# An antibody Fv against bacterial thioredoxin

The target was a bacterial thioredoxin, a small protein of thiol–disulfide exchange.

Target sequence: MTNEGEKEFPKSFNRLIKESDKPVLVDFFATWCKPCNAVSPTIKKLAKEYKGRILTIKIDIDVKRHVQSRYHVISVPTIMLFWKGEELLRISGAQSYEHYKEQIELHLPKE

Starting Fv: VH: DVQLQESGPGLVKPSQSLSLTCTVTGYSTTGRYFENWIRQFPGNELEWMGYISEEGNPYYNPSLKSRISITRDTSKNQFFLQLNPVTTEDTATYYCARLEVKESVLQYWGQGTLVTVSA VL: DIKMTQSPSLMSASPGEKVTMTCSASSSSNNMYWYQQKPRSSPKPWIYLVSNLLSGVPARFSGSGSGTSYSLTISSMEAEDAATYYCQQRQGTLLTFGAGTKLEIK

In silico complex, binder last:
């Protein structure tokens, strides 16, 4: 809804993670990041496996600079899990599918 | 090239506040970064104290959380350390350093400034 | 408890000798870094992400390791390599340094 007489509230990452009815898995990446490219198939596999239980998104740290700064993304790839606006999990670096899945299962909320 | 330089008092009394300034100069077109404070104790041990993001979001070493504040003034290309209160155990050489996200490494360091905490 | 153990704390090597120093981390991570520090100087980044040399670092240096055990190796010691070497691990946003290995030339 865009209106010249009213200020439009931009859709933001903060609102997404607070308002989502599912936990949000975020893949922080950059286009120059070779390990990000190497792990992308693994993240896609996880996204497919958790379809309906987890919302999976990707954030380019060079585009979403406010998000990168606010959530202290100091390296890429960084994989984070959010629920109700809170960070439940942070994994730095490219990891195996088994490692990501184990950590997600440990921190996924039970409902 | 980016250059960092620490400034502030070299002598502070116990129970008072330690305040340091890092001035950032030079030309850079690099990507995202975080501005850090690190100290080195007389026995050579290095301790990462905390950082501040480009937009002013700090994160602190839990060991210092109740005593540390890191802030910045982008209009002056400066960022600041405050440690309060201090004891003689806070005597160290204090460095400011820039972590560049691309390699995730503390790429640029200042020359360091010795701060002695003594009665 | 997030502690790193760096060993030995002090070592000496003659020119031409192979040098290896180690760093043990409290948890497995590929976020291991090394810094070189000479007297009266600030640390310099030396190796990033386990095995990648920073620009200007001589090829005789290498880094290796996985899990909780990491090493810095100099294939052939030179006098200019005398320095203190610190490993550094990153866990999330937390940076932790090892106690350092002082390397002296014989």
């Amino acid at each position: 809804m865009t209106n010249e007489g009213e200020k439009e509230f931009p859709k933001s990452f903060n609102r997404l993670i607070k308002e989502s009815d599912k936990p949000v898995l975020v893949d922080f990446f950059a286009t120059w990041c070779k390990p990000c490219n190497a792990v992308s198939p693994t993240i896609k596999k996880l996204a497919k496996e958790y379809k309906g239980r987890i919302l999976t998104i990707k954030i380019d740290i060079d585009v979403k600079r406010h998000v990168q700064s606010r959530y202290h993304v100091i390296s890429v790839p960084t994989i984070m899990l959010f629920w109700k606006g809170e960070e439940l999990l942070r994994i730095s670096g490219a990891q195996s599918y088994e490692h990501y899945k184990e950590q997600i299962e440990l921190h996924l909320p039970k409902e | 090239d980016v250059q960092l330089q620490e400034s502030g008092p070299g002598l502070v009394k116990p129970s008072q506040s330690l305040s340091l300034t890092c001035t950032v100069t030079g030309y850079s077109t690099t990507g995202r970064y975080f501005e850090n404070w690190i100290r080195q104790f007389p026995g050579n041990e290095l301790e990462w104290m905390g950082y501040i993001s480009e937009e002013g979001n700090p994160y602190y070493n839990p060991s210092l959380k109740s005593r540390i504040s890191i802030t910045r003034d982008t209009s002056k290309n400066q960022f600041f350390l405050q440690l309060n209160p201090v004891t003689t155990e806070d005597t160290a050489t204090y460095y400011c350093a820039r972590l560049e996200v691309k390699e995730s490494v503390l790429q640029y360091w200042g020359q360091g400034t010795l701060v002695t905490v003594s009665a | 408890d997030i502690k790193m153990t760096q060993s030995p704390s002090l070592m000496s090597a003659s020119p031409g000798e192979k040098v290896t120093m180690t760093c043990s981390a409290s948890s497995s991570s590929n976020n291991m870094y090394w810094y070189q520090q000479k007297p009266r100087s600030s640390p310099k980044p030396w190796i990033y992400l386990v095995s990648n040399l920073l620009s200007g670092v001589p090829a005789r240096f290498s880094g290796s390791g996985s899990g909780t055990s990491y090493s810095l190796t100099i294939s052939s010691m030179e006098a200019e390599d005398a320095a203190t070497y610190y490993c550094q691990q990153r866990q999330g946003t937390l940076l932790t340094f090892g106690a350092g290995t002082k390397l002296e030339i014989k």

The site on the target included a helical face bearing Arg65, His66, Gln68, Ser69 and Arg70, and a loop running from His72 to Ser75. Trp32, Ile61 and Asp62 lay in other loops, and Arg90 and Ser92 on a strand.

Antibody residues are labelled heavy or light and numbered sequentially along each chain, without an antibody numbering scheme. Every structure and outcome described here was computed, and no binding was measured.

## The heavy chain against the helix

Trial 1 changed heavy Arg32 to Leu, in CDR-H1, and predicted affinity was lower than for the starting design. Although close to the like charge of target Arg65, the arginine had hydrogen-bonded to that residue's backbone and to Gln68 and Ser69. Leucine lay against target Ile61, Arg65 and Gln68 but could make none of those bonds. Their loss probably outweighed the new polar contacts that formed in CDR-H2.

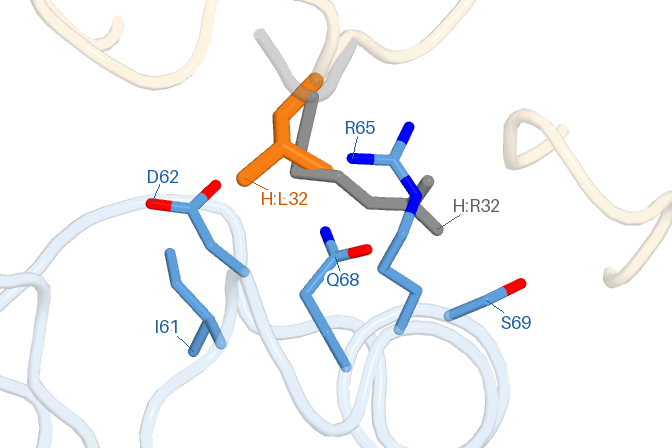
Heavy Arg32 to Leu near target Ile61, Arg65, Gln68 and Ser69, with the old side chain gray, the new one orange and target residues blue. Only one of the repeated predictions is pictured each time, with dashes for its possible hydrogen bonds; a bond that most other predictions lack is treated as absent in the text.

In trial 2, heavy Ser53 to Gly, in CDR-H2, lowered predicted affinity. Serine had rested against target Ser69, which glycine hardly reached, and heavy Arg32 lost two hydrogen bonds. Removing the side chain may have left a gap and loosened the loop.

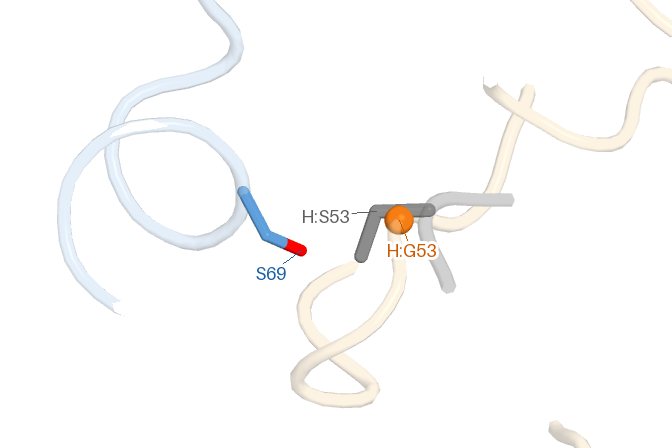
Heavy Ser53 to Gly beside target Ser69.

Trial 3 combined heavy Arg32 to Trp with light Thr93 to Leu, and predicted affinity fell. The indole bonded to target Asp62, but the arginine's hydrogen bonds were gone. In CDR-L3, leucine kept threonine's contact with target His72 and added Ile74 and Arg90. Broader contact was evidently not enough, though neither mutation could be blamed alone.

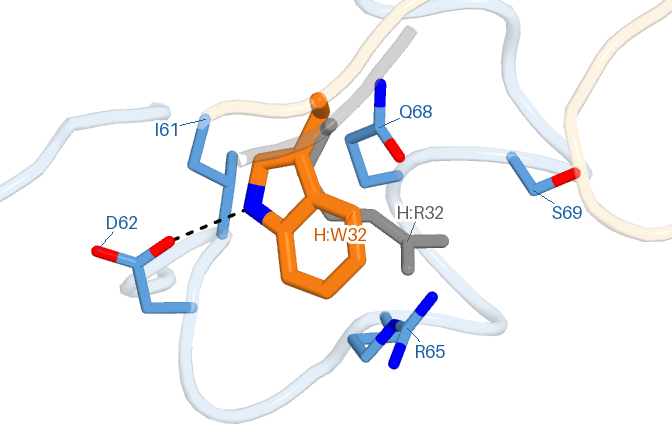
Heavy Arg32 to Trp with target Ile61, Asp62, Arg65, Gln68 and Ser69.

Trial 4 paired heavy Glu55 to Asp with light Asn30 to Ser. Predicted affinity was higher, and this design became the running best. Aspartate, like glutamate, hydrogen-bonded to target His66 and lay against His66 and Ser69. Light residue 30 merely exchanged a glancing contact with target Ala94 for one with Gln95. A shorter acid has less freedom to lose on binding, but the contacts themselves did not explain the gain.

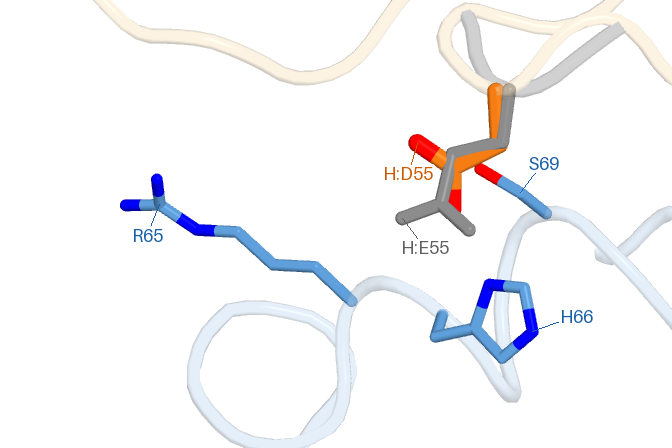
Heavy Glu55 to Asp with target Arg65, His66 and Ser69.

With heavy Ser53 to Arg and heavy Asp55 to Tyr in trial 5, predicted affinity was much lower. The complex could not be placed reliably, so no new contacts could be assigned. Both original residues had been small and close to target Ser69, and two bulky replacements plausibly crowded the helix.

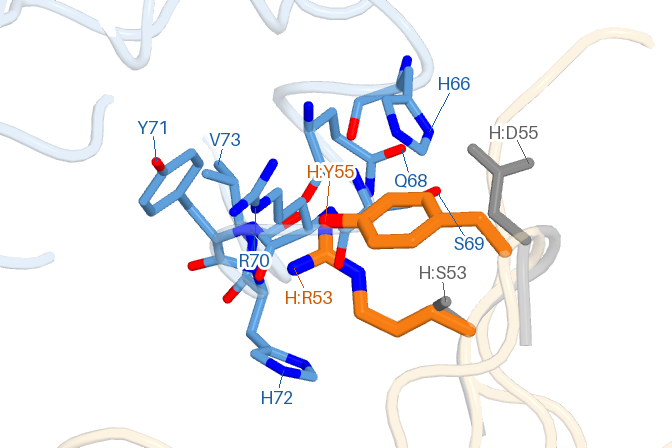
Heavy Ser53 to Arg and Asp55 to Tyr, laid onto the earlier design's pose near target His66, Ser69 and Arg70.

## Where the helix meets the loop

Trial 6 introduced heavy Phe34 to Leu and heavy Asn57 to Gln, and predicted affinity dropped sharply. The phenyl ring had spanned target Gln68, His72, Val73 and Ile74, whereas leucine reached only Ile74. Glutamine settled against target Ser69, which asparagine had only brushed. The shrunken hydrophobic contact was the likelier cause, although the pairing left this unproven.

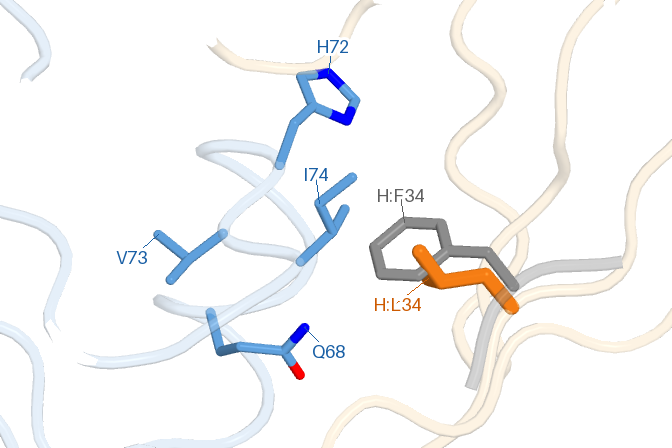
Heavy Phe34 to Leu with target Gln68, His72, Val73 and Ile74.

Heavy Asn57 to Tyr, alone in trial 7, gave much higher predicted affinity and was carried forward. Asparagine had only grazed target Ser69, Arg70 and His72. Tyrosine packed against Arg70, whose long, flat-ended cationic side chain suits an aromatic partner. Heavy Ser53 and the backbone of heavy Asp55 also gained hydrogen bonds to target Ser69, while heavy Arg32 lost its own. The ring seemed to seat CDR-H2 more firmly on the helix.

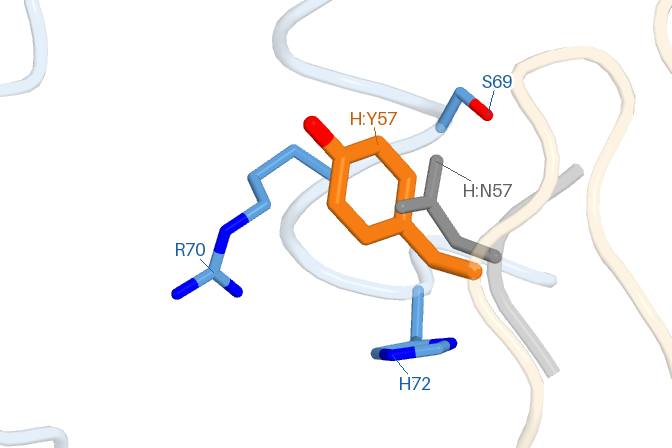
Heavy Asn57 to Tyr with target Ser69, Arg70 and His72.

Trial 8 made heavy Arg32 to Asp and heavy Tyr51 to Gln, for a much lower predicted affinity. Aspartate traded the arginine's hydrogen bonds for a salt bridge with target Arg65, but also came near the like charge of Asp62. Tyrosine had bonded to target His72 and covered both it and Ile74, which glutamine scarcely met. Either the repulsion or the missing ring could have outweighed the salt bridge.

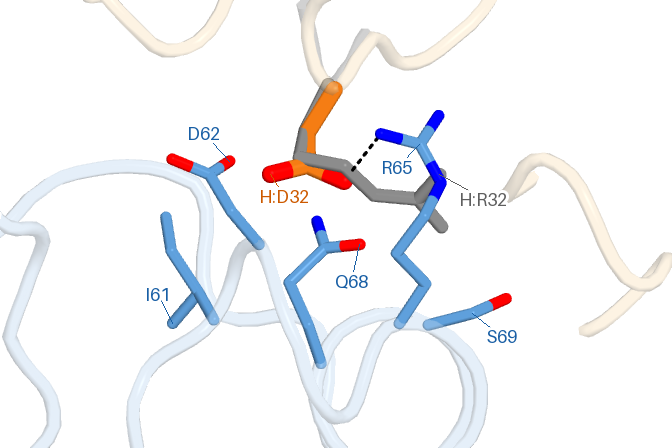
Heavy Arg32 to Asp with target Asp62, Arg65 and Gln68.

In trial 9, heavy Tyr59 to Ile and light Asn31 to Leu raised predicted affinity, and both entered the running best. Two marginal contacts became close ones, with isoleucine against target His72 and leucine against Ser92. Heavy Leu99 and light Thr93 also closed onto target Ile74. Heavy Arg32 and Ser104 lost hydrogen bonds, so better nonpolar packing was the probable source of the gain, though the credit could not be divided.

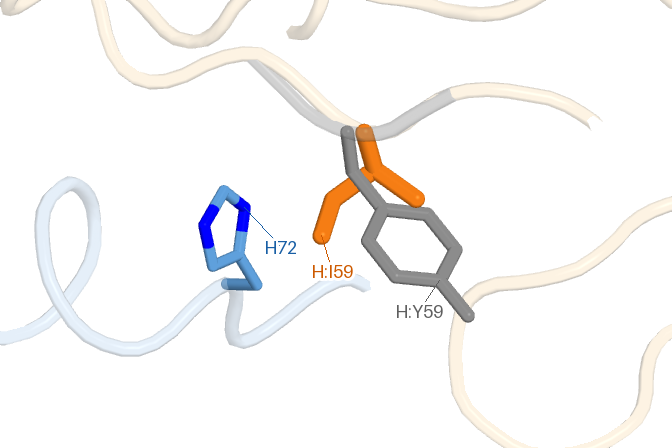
Heavy Tyr59 to Ile beside target His72.

## CDR-H1 and CDR-H3 on either side of the site

Trial 10, heavy Arg32 to Gln, left predicted affinity about the same, and the running best was retained. By now the arginine lay against target Arg65 and Gln68 without hydrogen bonds. Glutamine kept that packing, removed the charge and bonded to target Asp62 and the Ile61 backbone, while heavy Glu54 formed a salt bridge with Arg65. Such bonds may have done little more than replace bonds to water.

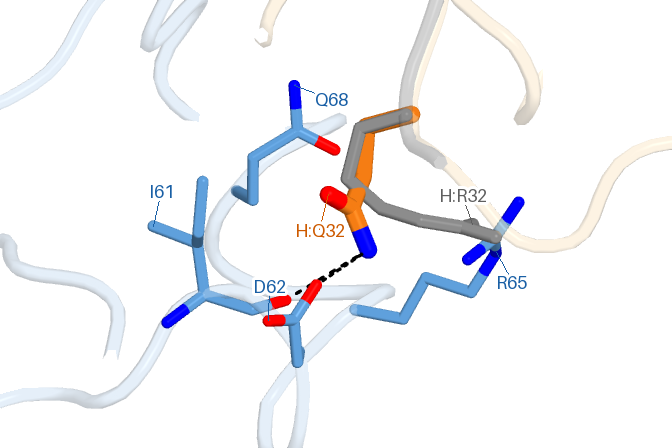
Heavy Arg32 to Gln with target Ile61, Asp62, Arg65 and Gln68.

Trial 11 changed heavy Lys102 to Val and heavy Ser104 to Asn, both in CDR-H3, and predicted affinity was far lower. Each position kept its partner, target Trp32 and Ser75 respectively. However, heavy Leu99 and light Thr93 left target Ile74, and heavy Tyr51 lost its bond to His72. The fit around the target loop may have shifted, and valine could not offer Trp32 a cation as lysine could.

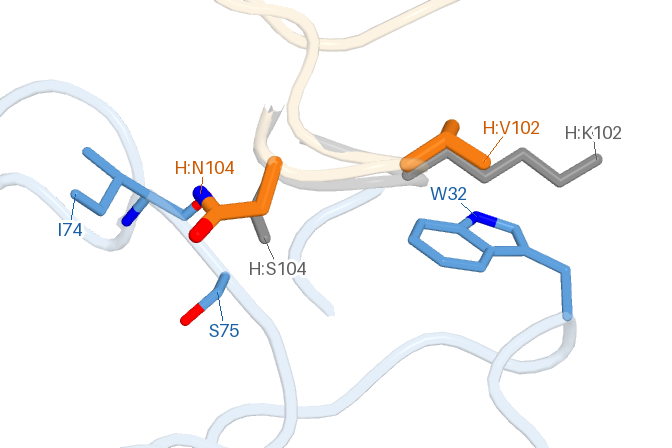
Heavy Lys102 to Val and Ser104 to Asn with target Trp32, Ile74 and Ser75.

Heavy Glu54 to His and heavy Leu99 to Met, in trial 12, lowered predicted affinity greatly. Glutamate had only skimmed target Gln68 and Ser69, whereas histidine bonded to the first and lay against the second. Methionine preserved leucine's contact with target Ile74. Heavy Ser104 exchanged packing against Ser75 for a bond to the Ile74 backbone. These changes did not account for so large a loss.

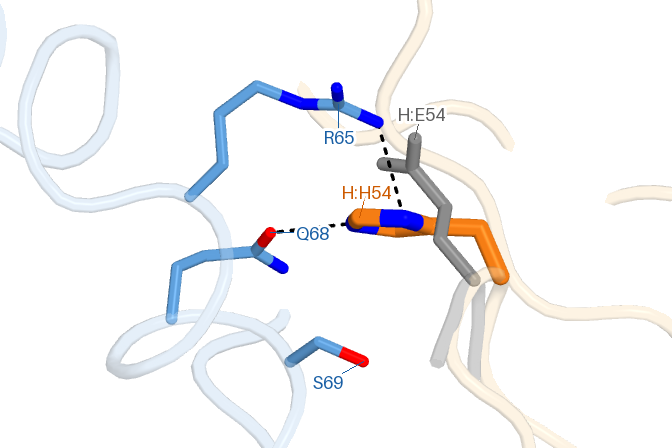
Heavy Glu54 to His with target Arg65, Gln68 and Ser69.

Trial 13 joined heavy Phe34 to Leu with heavy Val101 to Leu, and a steep fall in predicted affinity followed. Leucine at heavy 34 lost target His72 and Val73. The leucine at heavy 101 met target Gln68 instead of valine's partners, Ile74 and Ser75, and heavy Leu99 and light Thr93 also withdrew from Ile74. As in trial 6, thinner coverage of the target loop was the likely cost.

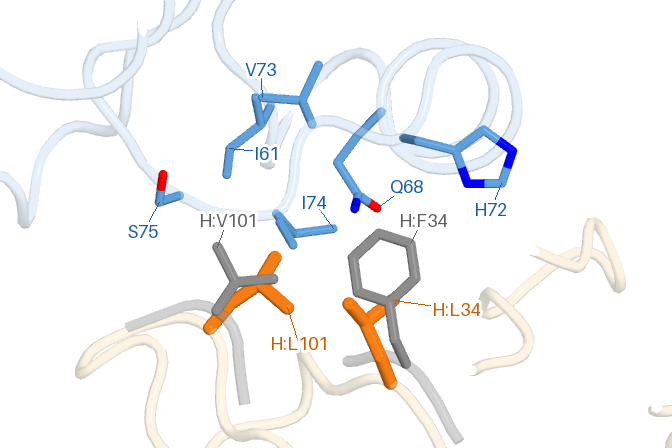
Heavy Phe34 to Leu and Val101 to Leu with target Gln68, His72, Val73, Ile74 and Ser75.

## The edges of the interface

For heavy Gly31 to Ser with heavy Glu54 to Gln, in trial 14, predicted affinity was essentially unchanged, and neither was kept. Serine just reached target Asp62, where glycine had made no stable contact, and glutamine skimmed Gln68 and Ser69 as glutamate had. Heavy Arg32 regained two hydrogen bonds without evident benefit. The charge at heavy 54 appeared dispensable.

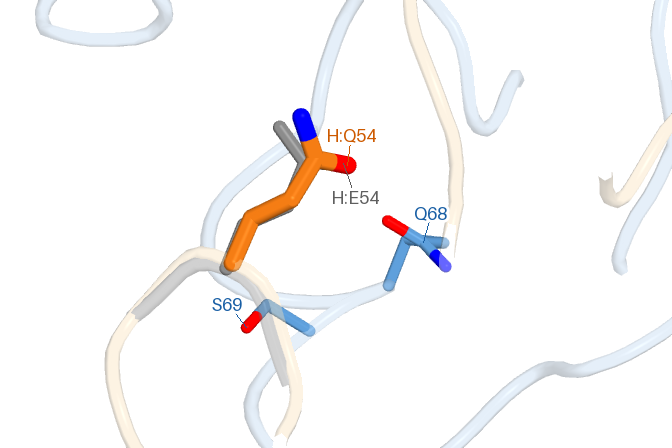
Heavy Glu54 to Gln with target Gln68 and Ser69.

Trial 15 tested heavy Arg32 to Pro, and predicted affinity held level without displacing the running best. Proline maintained contact with target Arg65 and Gln68 and added Ile61, while the heavy Gly31 backbone and heavy Glu54 engaged Arg65. The contrast with trial 1 suggested that the arginine had become easier to replace in a design that relied more on other contacts.

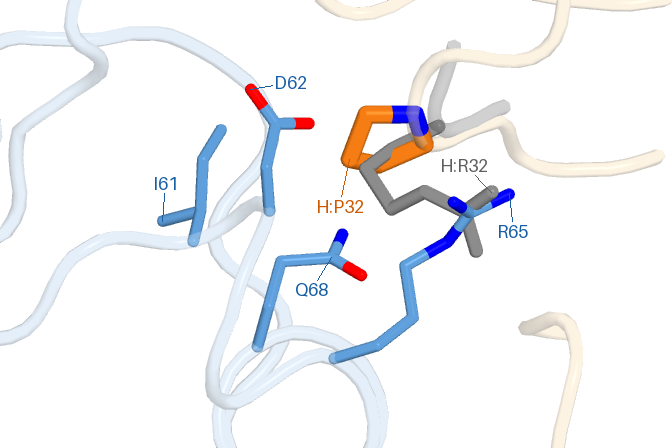
Heavy Arg32 to Pro with target Ile61, Arg65 and Gln68.

Light Arg90 to Asn, in trial 16, made no clear difference to predicted affinity and was not adopted. Asparagine stayed against target Ile74 but lacked the arginine's hydrogen bond to Ser75. Heavy Tyr51 lost its bond to His72, and heavy Leu99 and light Thr93 left Ile74. New contacts from heavy Tyr57 to His72 and from heavy Ser104 to the Ile74 backbone may have compensated.

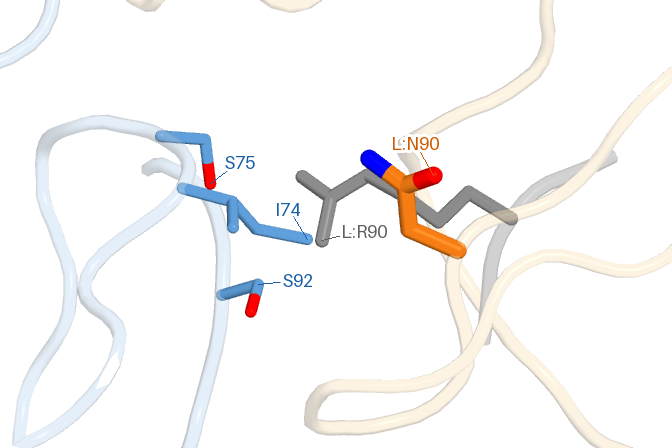
Light Arg90 to Asn with target Ile74, Ser75 and Ser92.

Trial 17 combined heavy Arg32 to Thr with light Leu31 to Asp, and predicted affinity was lower. Threonine retained the packing against target Arg65 and Gln68, but aspartate largely gave up leucine's contact with Ser92. Heavy Tyr51 also lost its bond to His72. Since heavy 32 had tolerated glutamine and proline in this background, suspicion fell on the light-chain mutation, without proof.

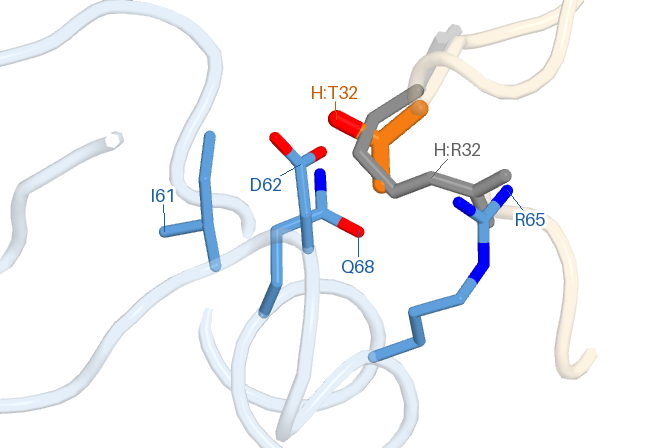
Heavy Arg32 to Thr with target Ile61, Arg65 and Gln68.

## The assembled interface

The best design was that of trial 9. It carried heavy Asp55, Tyr57 and Ile59 with light Ser30 and Leu31. Its interface was modelled with confidence, and its predicted affinity was much higher than at the start.

Final Fv: VH: DVQLQESGPGLVKPSQSLSLTCTVTGYSTTGRYFENWIRQFPGNELEWMGYISEDGYPIYNPSLKSRISITRDTSKNQFFLQLNPVTTEDTATYYCARLEVKESVLQYWGQGTLVTVSA VL: DIKMTQSPSLMSASPGEKVTMTCSASSSSSLMYWYQQKPRSSPKPWIYLVSNLLSGVPARFSGSGSGTSYSLTISSMEAEDAATYYCQQRQGTLLTFGAGTKLEIK

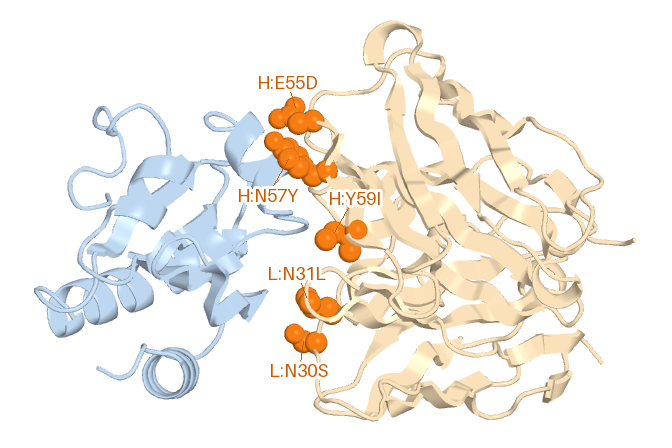
The whole final complex, with the target pale blue, the binder pale orange and side chains that differ from the start as orange spheres.

Along the target's helix, the predictions favored an aromatic ring at heavy 57 against Arg70, the clearest single gain, and small polar residues at heavy 53 and 55 facing Ser69 and His66. Over the loop from His72 to Ser75, they favored the rings of heavy Phe34 and Tyr51, supported by aliphatic side chains at heavy 59, 99 and 101. They also favored leucine at light 31 against target Ser92, and keeping heavy Lys102 and Ser104 beside target Trp32 and Ser75. Apart from heavy 53 and 57, these preferences rested on paired mutations.

The predictions argued against glycine at heavy 53, bulk at heavy 53 and 55 together, and smaller replacements for the rings over the loop. Extra hydrogen bonds or salt bridges around target Asp62 and Arg65 brought no predicted advantage, and close packing against Arg70, His72 and Ile74 appeared to matter more.